# Mutating a nanobody against a Nocardiopsis plasmid stabilization protein

The starting design was a 116-residue nanobody modelled against a plasmid stabilization protein from Nocardiopsis.

Target sequence: MKRSITLDPRVREQLRALTPLVRVRAGDALLELAAADDPDELAIGHPEYPDDPYIRQLRGLGFVMTVLFYDHRVVALTVHTDG

Starting nanobody: QVQLQESGGGLVQPGGSLRLSCAASGDISNIFAMGWYRQSPGKQRELVATISSNGRTIHVYSVKGRFTISRENAKNAWYLQMNSLKPEDTGVYYCHALDLLMPDSWGQGTQVTVSS

A model of the two together, with the target as the first chain:
């Protein structure tokens, strides 16, 4: 089942700190993750929380994002530059 | 901030069709994605379909092949064509605009009732 996306205000501040190009890439990656039938191809288990079934790391060119991945919702928790 | 106004809801028999419209006003240049959500009584609001600024569409499994989201740039409008309607499609349908930097925008909703 496809999923809704939630961005809380703190993530929006972090997105504002990215360049416009990197911000769009991050948004596109969230849409792809929310639509994915198999999210494991797009977002791996978070290296700091390897046993948590919900916390995942979503990476793209210029960013790394921590998300909570549920059956019906993807919640963006943080986003930072990859570097 | 974007203002959204839905239209096109109504009462329809099973198997019928409706076309929902969402008109956007204000600065739409920063809208990242538009979506249609629905809410049945006693349930959480759920995604039905979304279209990104680059034209990519996503439909949830329960409506795939029956509903189509589309965009008309000249009118700043988005549409949900709903075919083969079923009683379980009954609910309030909301238009939603995702802006990556500003809070989301929601319409006030339009009622769709599928009943004999």

Residues are numbered sequentially along each chain, not by an antibody scheme. All structures and binding outcomes were computed, and none was measured.

The binder's CDR3 lay against the target's helical residues Arg12, Leu15, Arg16 and Arg23. CDR1 covered target Val24, Gly27, Asp28 and Leu31, while CDR2 reached Leu31 and Glu32. Framework residues met target Lys2 and Ser4. Each round mutated the reference, meaning the best design so far.

## Round 1: serine 52 to asparagine, leucine 100 to lysine

Binder Ser52 (CDR2) grazed target Leu31. Binder Leu100 (CDR3) packed against target Leu15, Arg23 and Gly27, its backbone hydrogen-bonding to Arg12. Predicted affinity declined from the reference, and no reliable pose emerged. Lysine may have been unwelcome between a leucine and positively charged arginines.

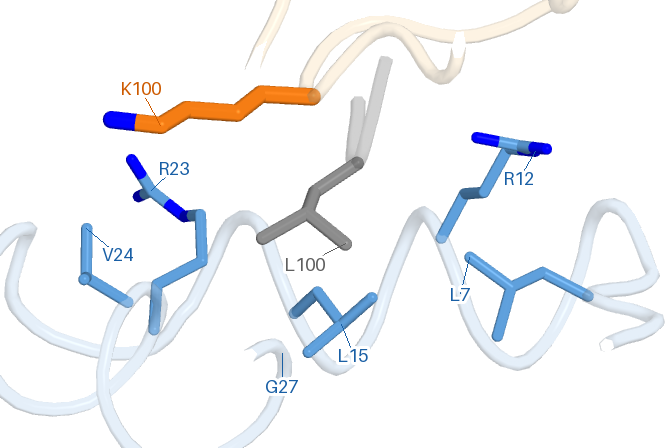
Leucine 100 to lysine, overlaid on the earlier pose near target Arg12, Leu15 and Arg23, with the old side chain gray, the new one orange and the target blue. Here and below, any dashes link polar atoms that lie close in one sampled model; only those that persist from model to model count as bonds in the text.

## Round 2: asparagine 54 to serine, leucine 98 to methionine

Binder Asn54 (CDR2) brushed target Asp28, and binder Leu98 (CDR3) brushed Leu7 and Arg12. Computationally, the variant bound less favorably than the reference. Its placement was uncertain, leaving the decline unexplained.

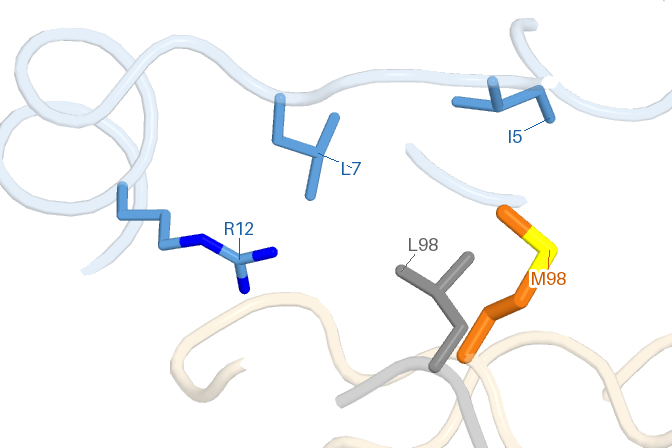
Leucine 98 to methionine, with target Ile5, Leu7 and Arg12.

## Round 3: serine 52 to leucine, proline 103 to glycine

Binder Ser52 and Pro103 (CDR3) lay just within reach of target Leu31 and Arg12, respectively. With these mutations, the binder appeared in the model to bind less tightly. No pose was dependable, though glycine may have loosened a loop that proline had stiffened.

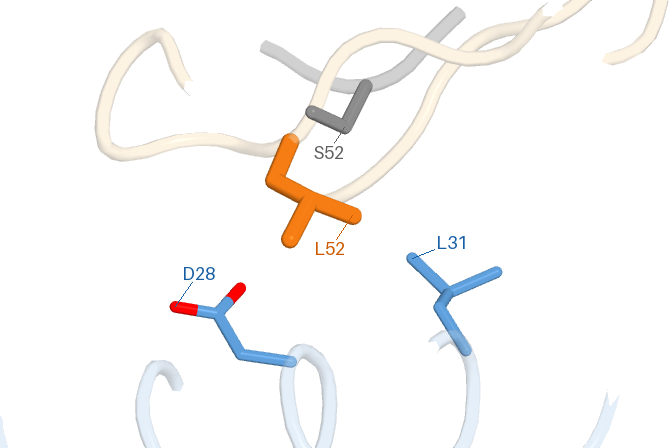
Serine 52 to leucine, with target Asp28 and Leu31.

## Round 4: asparagine 54 to proline, aspartate 99 to proline

Binder Asn54 skimmed target Asp28, and the backbone of binder Asp99 (CDR3) hydrogen-bonded to Arg12. The predicted outcome was a loss of affinity. The pose was unresolved, and either proline could have distorted its loop.

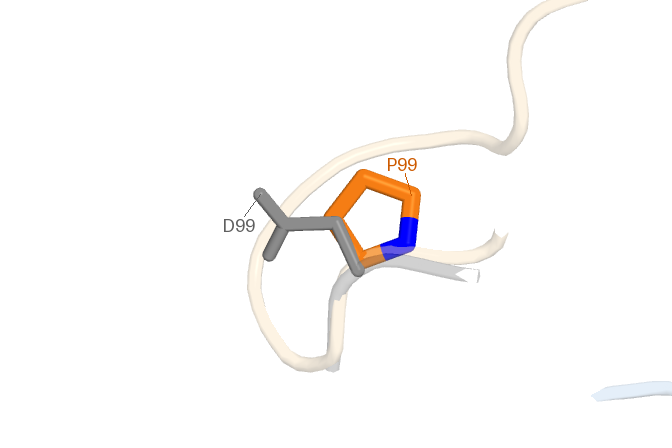
Aspartate 99 to proline, with no target residue close enough to draw.

## Round 5: phenylalanine 32 to tryptophan, isoleucine 58 to glutamine

Binder Phe32 (CDR1) covered target Val24, Gly27, Asp28 and Leu31, and binder Ile58 (CDR2) also rested on Leu31. The pair gave a looser predicted binder, with no convincing pose. Tryptophan may have crowded the helix, or glutamine weakened a hydrophobic contact.

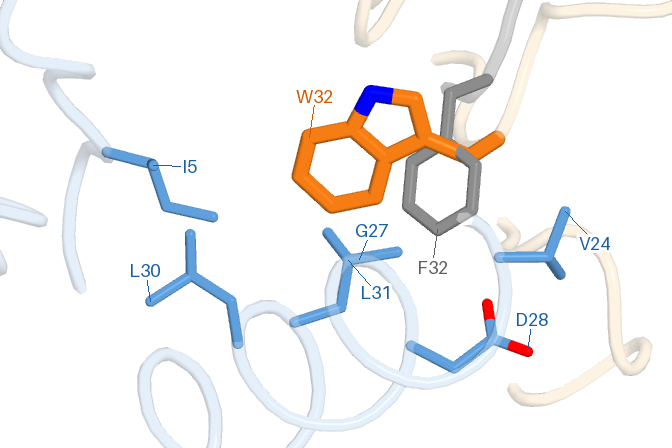
Phenylalanine 32 to tryptophan, with target Val24, Gly27, Asp28 and Leu31.

## Round 6: serine 52 to tyrosine, leucine 100 to methionine

Binder Ser52 scarcely met target Leu31, while binder Leu100 contacted Arg12, Leu15, Arg23 and Gly27. The variant was predicted to be strongly affinity-enhancing and became the reference.

The pose shifted. Binder Tyr52 packed against target Met1, Ile5 and Leu31 and hydrogen-bonded to the Ile5 backbone, while Met100 kept only Leu15. Binder Phe32 exchanged target Asp28 for Ile5, Asn54 gained Leu31, Ile58 gained Met1, and framework Tyr37 left Ser4. Tyrosine plausibly bridged the target's strand and helix, although neither mutation was tested alone.

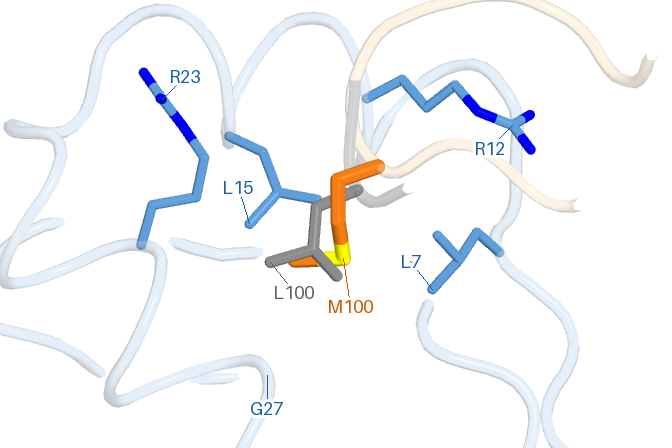
Leucine 100 to methionine, with target Arg12, Leu15 and Arg23.

## Round 7: threonine 57 to arginine, aspartate 99 to alanine

Binder Thr57 (CDR2) shared a backbone-to-backbone hydrogen bond with target Met1, and the backbone of binder Asp99 bonded to Arg12. Predicted affinity fell far below the reference, without a credible pose. Both bonds used the binder's main chain, so the original side chains may have mattered by shaping their loops.

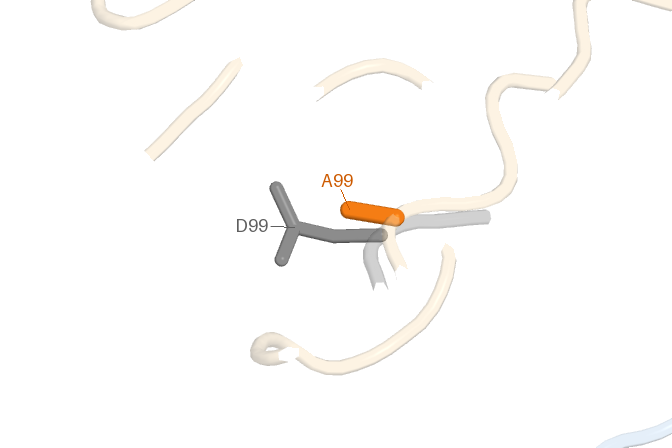
Aspartate 99 to alanine, with no target residue near enough to show.

## Round 8: serine 53 to threonine, isoleucine 58 to tyrosine

Binder Ser53 (CDR2) grazed target Leu31, and binder Ile58 now lay on Met1, Arg3 and Ser4. Computationally, the variant bound far more favorably, and both mutations were kept.

Thr53 still only grazed target Leu31, but Tyr58 spanned Met1, Lys2, Arg3 and Ser4. A broad ring covering this extended N-terminus was the likelier, though unproven, source of the gain.

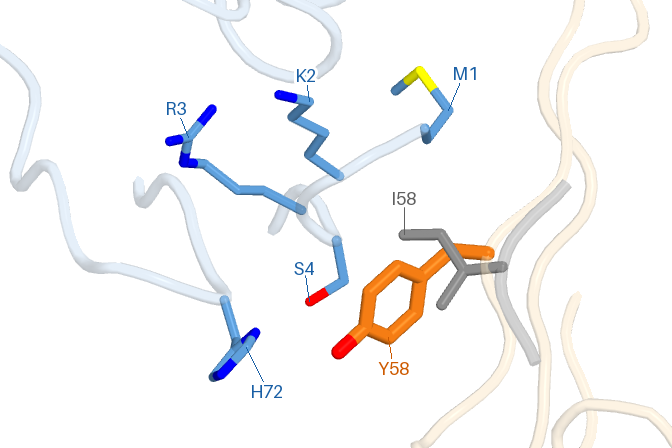
Isoleucine 58 to tyrosine, with target Met1, Lys2, Arg3 and Ser4.

## Round 9: arginine 56 to tryptophan, leucine 98 to isoleucine

Binder Arg56 (CDR2), originally salt-bridged to target Glu32, now touched only Met1. Binder Leu98 rested on Leu7. With this pair, the modelled binder appeared to bind more tightly and became the reference.

Trp56 packed against target Met1, Leu31, Glu32 and Ala35, while Ile98 retained Leu7. The large indole probably helped by covering helix surface that arginine had left open.

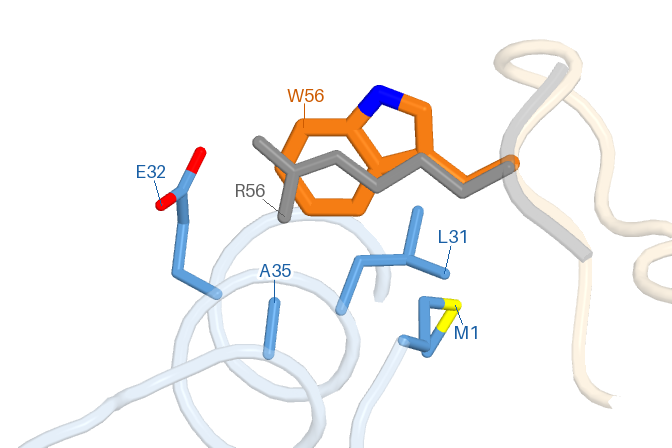
Arginine 56 to tryptophan, with target Met1, Leu31, Glu32 and Ala35.

## Round 10: phenylalanine 32 to methionine, aspartate 104 to glutamate

Binder Phe32 sat against target Ile5, Gly27 and Leu31, and binder Asp104 (CDR3) formed a salt bridge with Arg12. The prediction was a large loss of affinity, with no trustworthy pose. Methionine may have replaced the flat ring poorly, or the longer glutamate may have misplaced the charge.

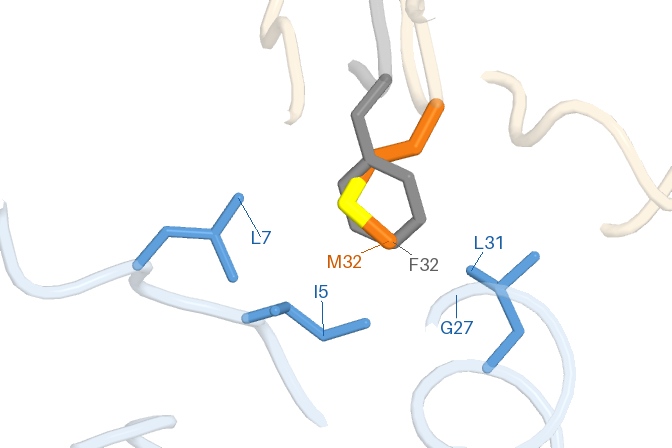
Phenylalanine 32 to methionine, with target Ile5, Gly27 and Leu31.

## Round 11: isoleucine 98 to tyrosine, leucine 101 to glutamine

Binder Ile98 touched target Leu7. Binder Leu101 (CDR3) packed against Leu15, Arg16 and Arg23, its backbone bonding to Arg16. The result was a much looser predicted binder.

Tyr98 kept target Leu7, reached Arg12 and hydrogen-bonded to the Ile5 backbone. Gln101 hydrogen-bonded to Arg23 but lost Leu15 and the Arg16 bond, and binder Asn54 left Leu31. The new polar contacts apparently did not repay the lost packing.

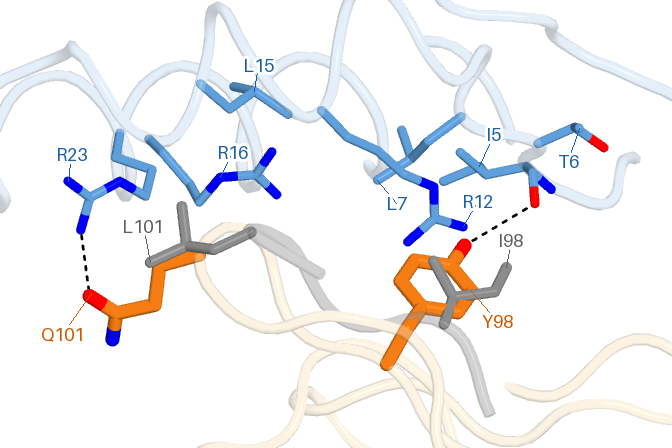
Isoleucine 98 to tyrosine and leucine 101 to glutamine, with target Ile5, Leu7, Leu15 and Arg23.

## Round 12: tyrosine 58 to isoleucine, leucine 101 to isoleucine

Binder Tyr58 covered target Met1 through Ser4, and binder Leu101 met Leu15, Arg16 and Arg23. The variant was computed to be strongly affinity-lowering.

Ile101 preserved leucine's contacts, but Ile58 held only target Ser4. Binder Thr57 lost its bond to Met1, although binder Asn30 gained one to Arg23. This pointed to a weakened grip on the N-terminus.

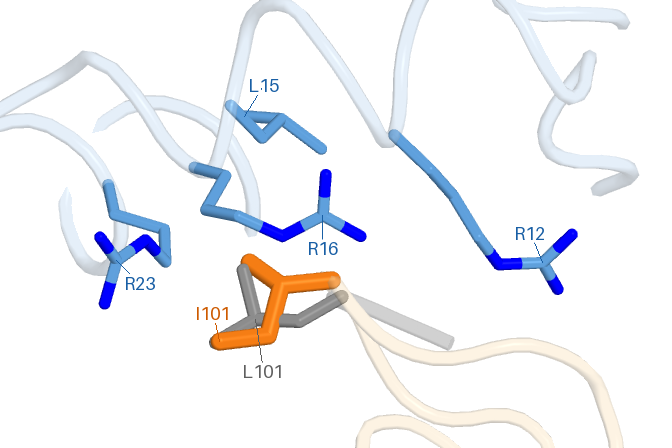
Leucine 101 to isoleucine, with target Leu15, Arg16 and Arg23.

## Round 13: tyrosine 58 to glycine, methionine 100 to phenylalanine

Binder Tyr58 lay along the target's N-terminus, and binder Met100 by now touched both Leu15 and Arg23. Predicted affinity dropped steeply, and the pose was undetermined. Glycine offered no side chain for packing, and rigid phenylalanine may have fitted methionine's site badly.

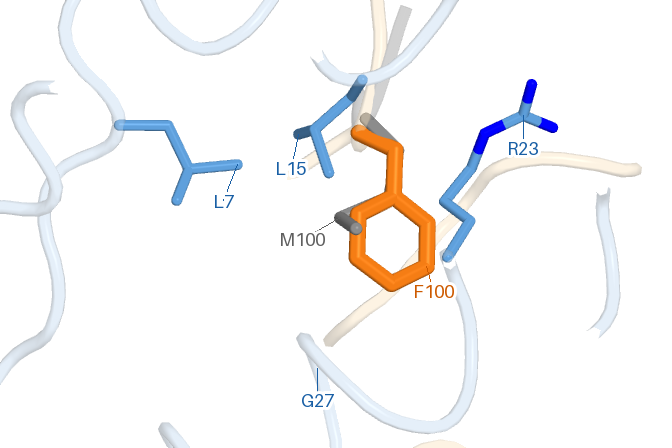
Methionine 100 to phenylalanine, with target Leu7, Leu15 and Arg23.

## Round 14: tyrosine 58 to asparagine, methionine 100 to glycine

The same binder residues held target Met1 through Ser4, and Leu15 with Arg23. Computationally, the variant bound far less favorably and could not be placed reliably. Shrinking both side chains presumably removed packing at both ends of the interface.

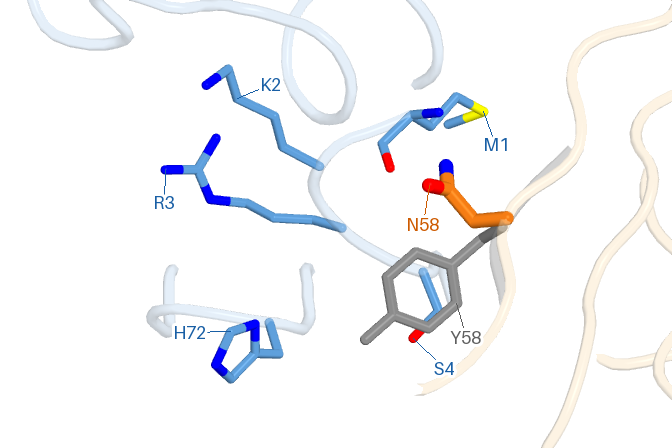
Tyrosine 58 to asparagine, overlaid on the earlier pose beside target Met1 through Ser4.

## Round 15: methionine 100 to serine, leucine 101 to isoleucine

Binder Met100 and Leu101 shared target Leu15 and Arg23, with Leu101 also holding Arg16. With these mutations, the model appeared to bind much less tightly.

Ser100 made only glancing contacts, and Ile101 kept target Arg16 and Arg23 but lost Leu15. Leaving that leucine largely uncovered was a likely cause.

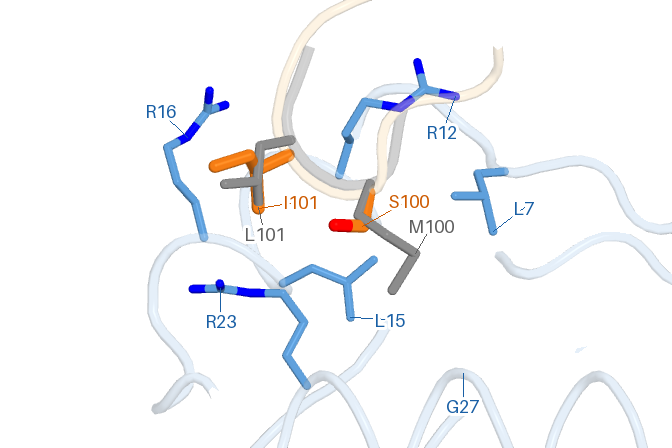
Methionine 100 to serine and leucine 101 to isoleucine, with target Leu15, Arg16 and Arg23.

## Round 16: phenylalanine 32 to histidine, tyrosine 52 to phenylalanine

Binder Phe32 and Tyr52 both packed against target Ile5 and Leu31, with Tyr52 also bonding to the Ile5 backbone. A large loss of affinity was predicted, and no clear pose remained. Phenylalanine lacked the hydroxyl for that bond, and histidine may have been too polar for this patch.

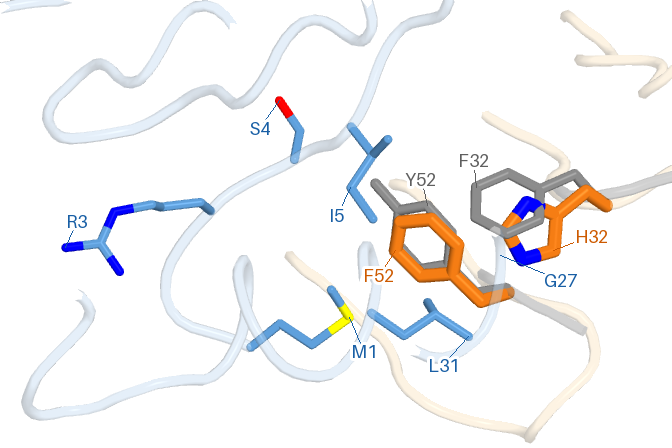
Phenylalanine 32 to histidine and tyrosine 52 to phenylalanine, overlaid on the earlier pose near target Ile5, Gly27 and Leu31.

## Round 17: tyrosine 52 to phenylalanine, leucine 101 to phenylalanine

Binder Tyr52 linked target Met1, Ile5 and Leu31, while binder Leu101 sat among Leu15, Arg16 and Arg23. This pair gave a far looser predicted binder, without a settled pose. A second decline with Phe52 suggested that the hydroxyl mattered, though the bulk of Phe101 could also have been responsible.

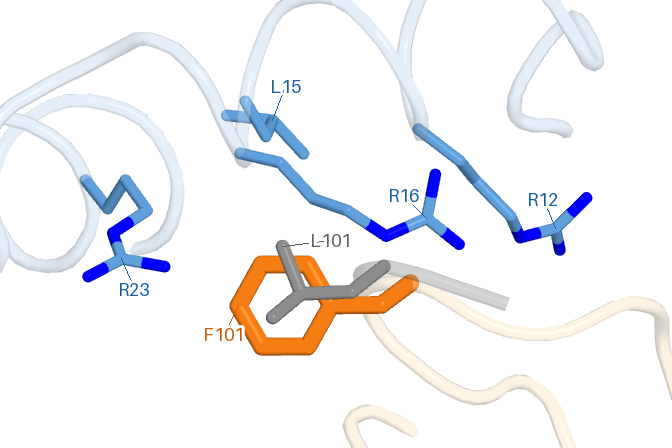
Leucine 101 to phenylalanine, with target Leu15, Arg16 and Arg23.

## The best design and what the predictions favored

The round 9 design was best overall, with a confidently modelled interface and far stronger predicted binding than the start. It carried Tyr52, Thr53, Trp56, Tyr58, Ile98 and Met100.

Final nanobody: QVQLQESGGGLVQPGGSLRLSCAASGDISNIFAMGWYRQSPGKQRELVATIYTNGWTYHVYSVKGRFTISRENAKNAWYLQMNSLKPEDTGVYYCHAIDMLMPDSWGQGTQVTVSS

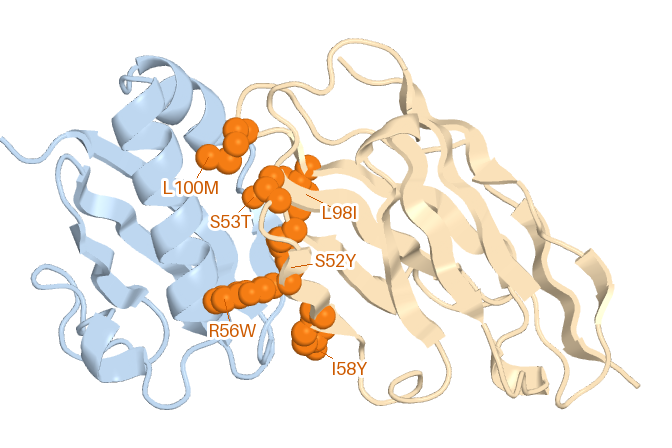
The whole final complex, with the target pale blue, the binder pale orange and the side chains that differ from the start as orange spheres.

Mutations always came in pairs, so preferences at single positions remained inferences. Around the target's N-terminus and Leu31, the predictions favored aromatic binder residues: Phe32 against the helix, Tyr52 bonding to the Ile5 backbone, Trp56 reaching Ala35, and Tyr58 along Met1 through Ser4, beside the backbone bond from Thr57.

In CDR3 they favored aliphatic side chains, with Ile98 on target Leu7, and Met100 and Leu101 over Leu15 and Arg23. Target Arg12 was held by binder Asp104 and the backbones of Asp99 and Met102. The predictions argued against replacing Phe32 or Asp99, removing the Tyr52 hydroxyl, shrinking Tyr58, or putting polar, tiny or aromatic residues at binder positions 100 and 101.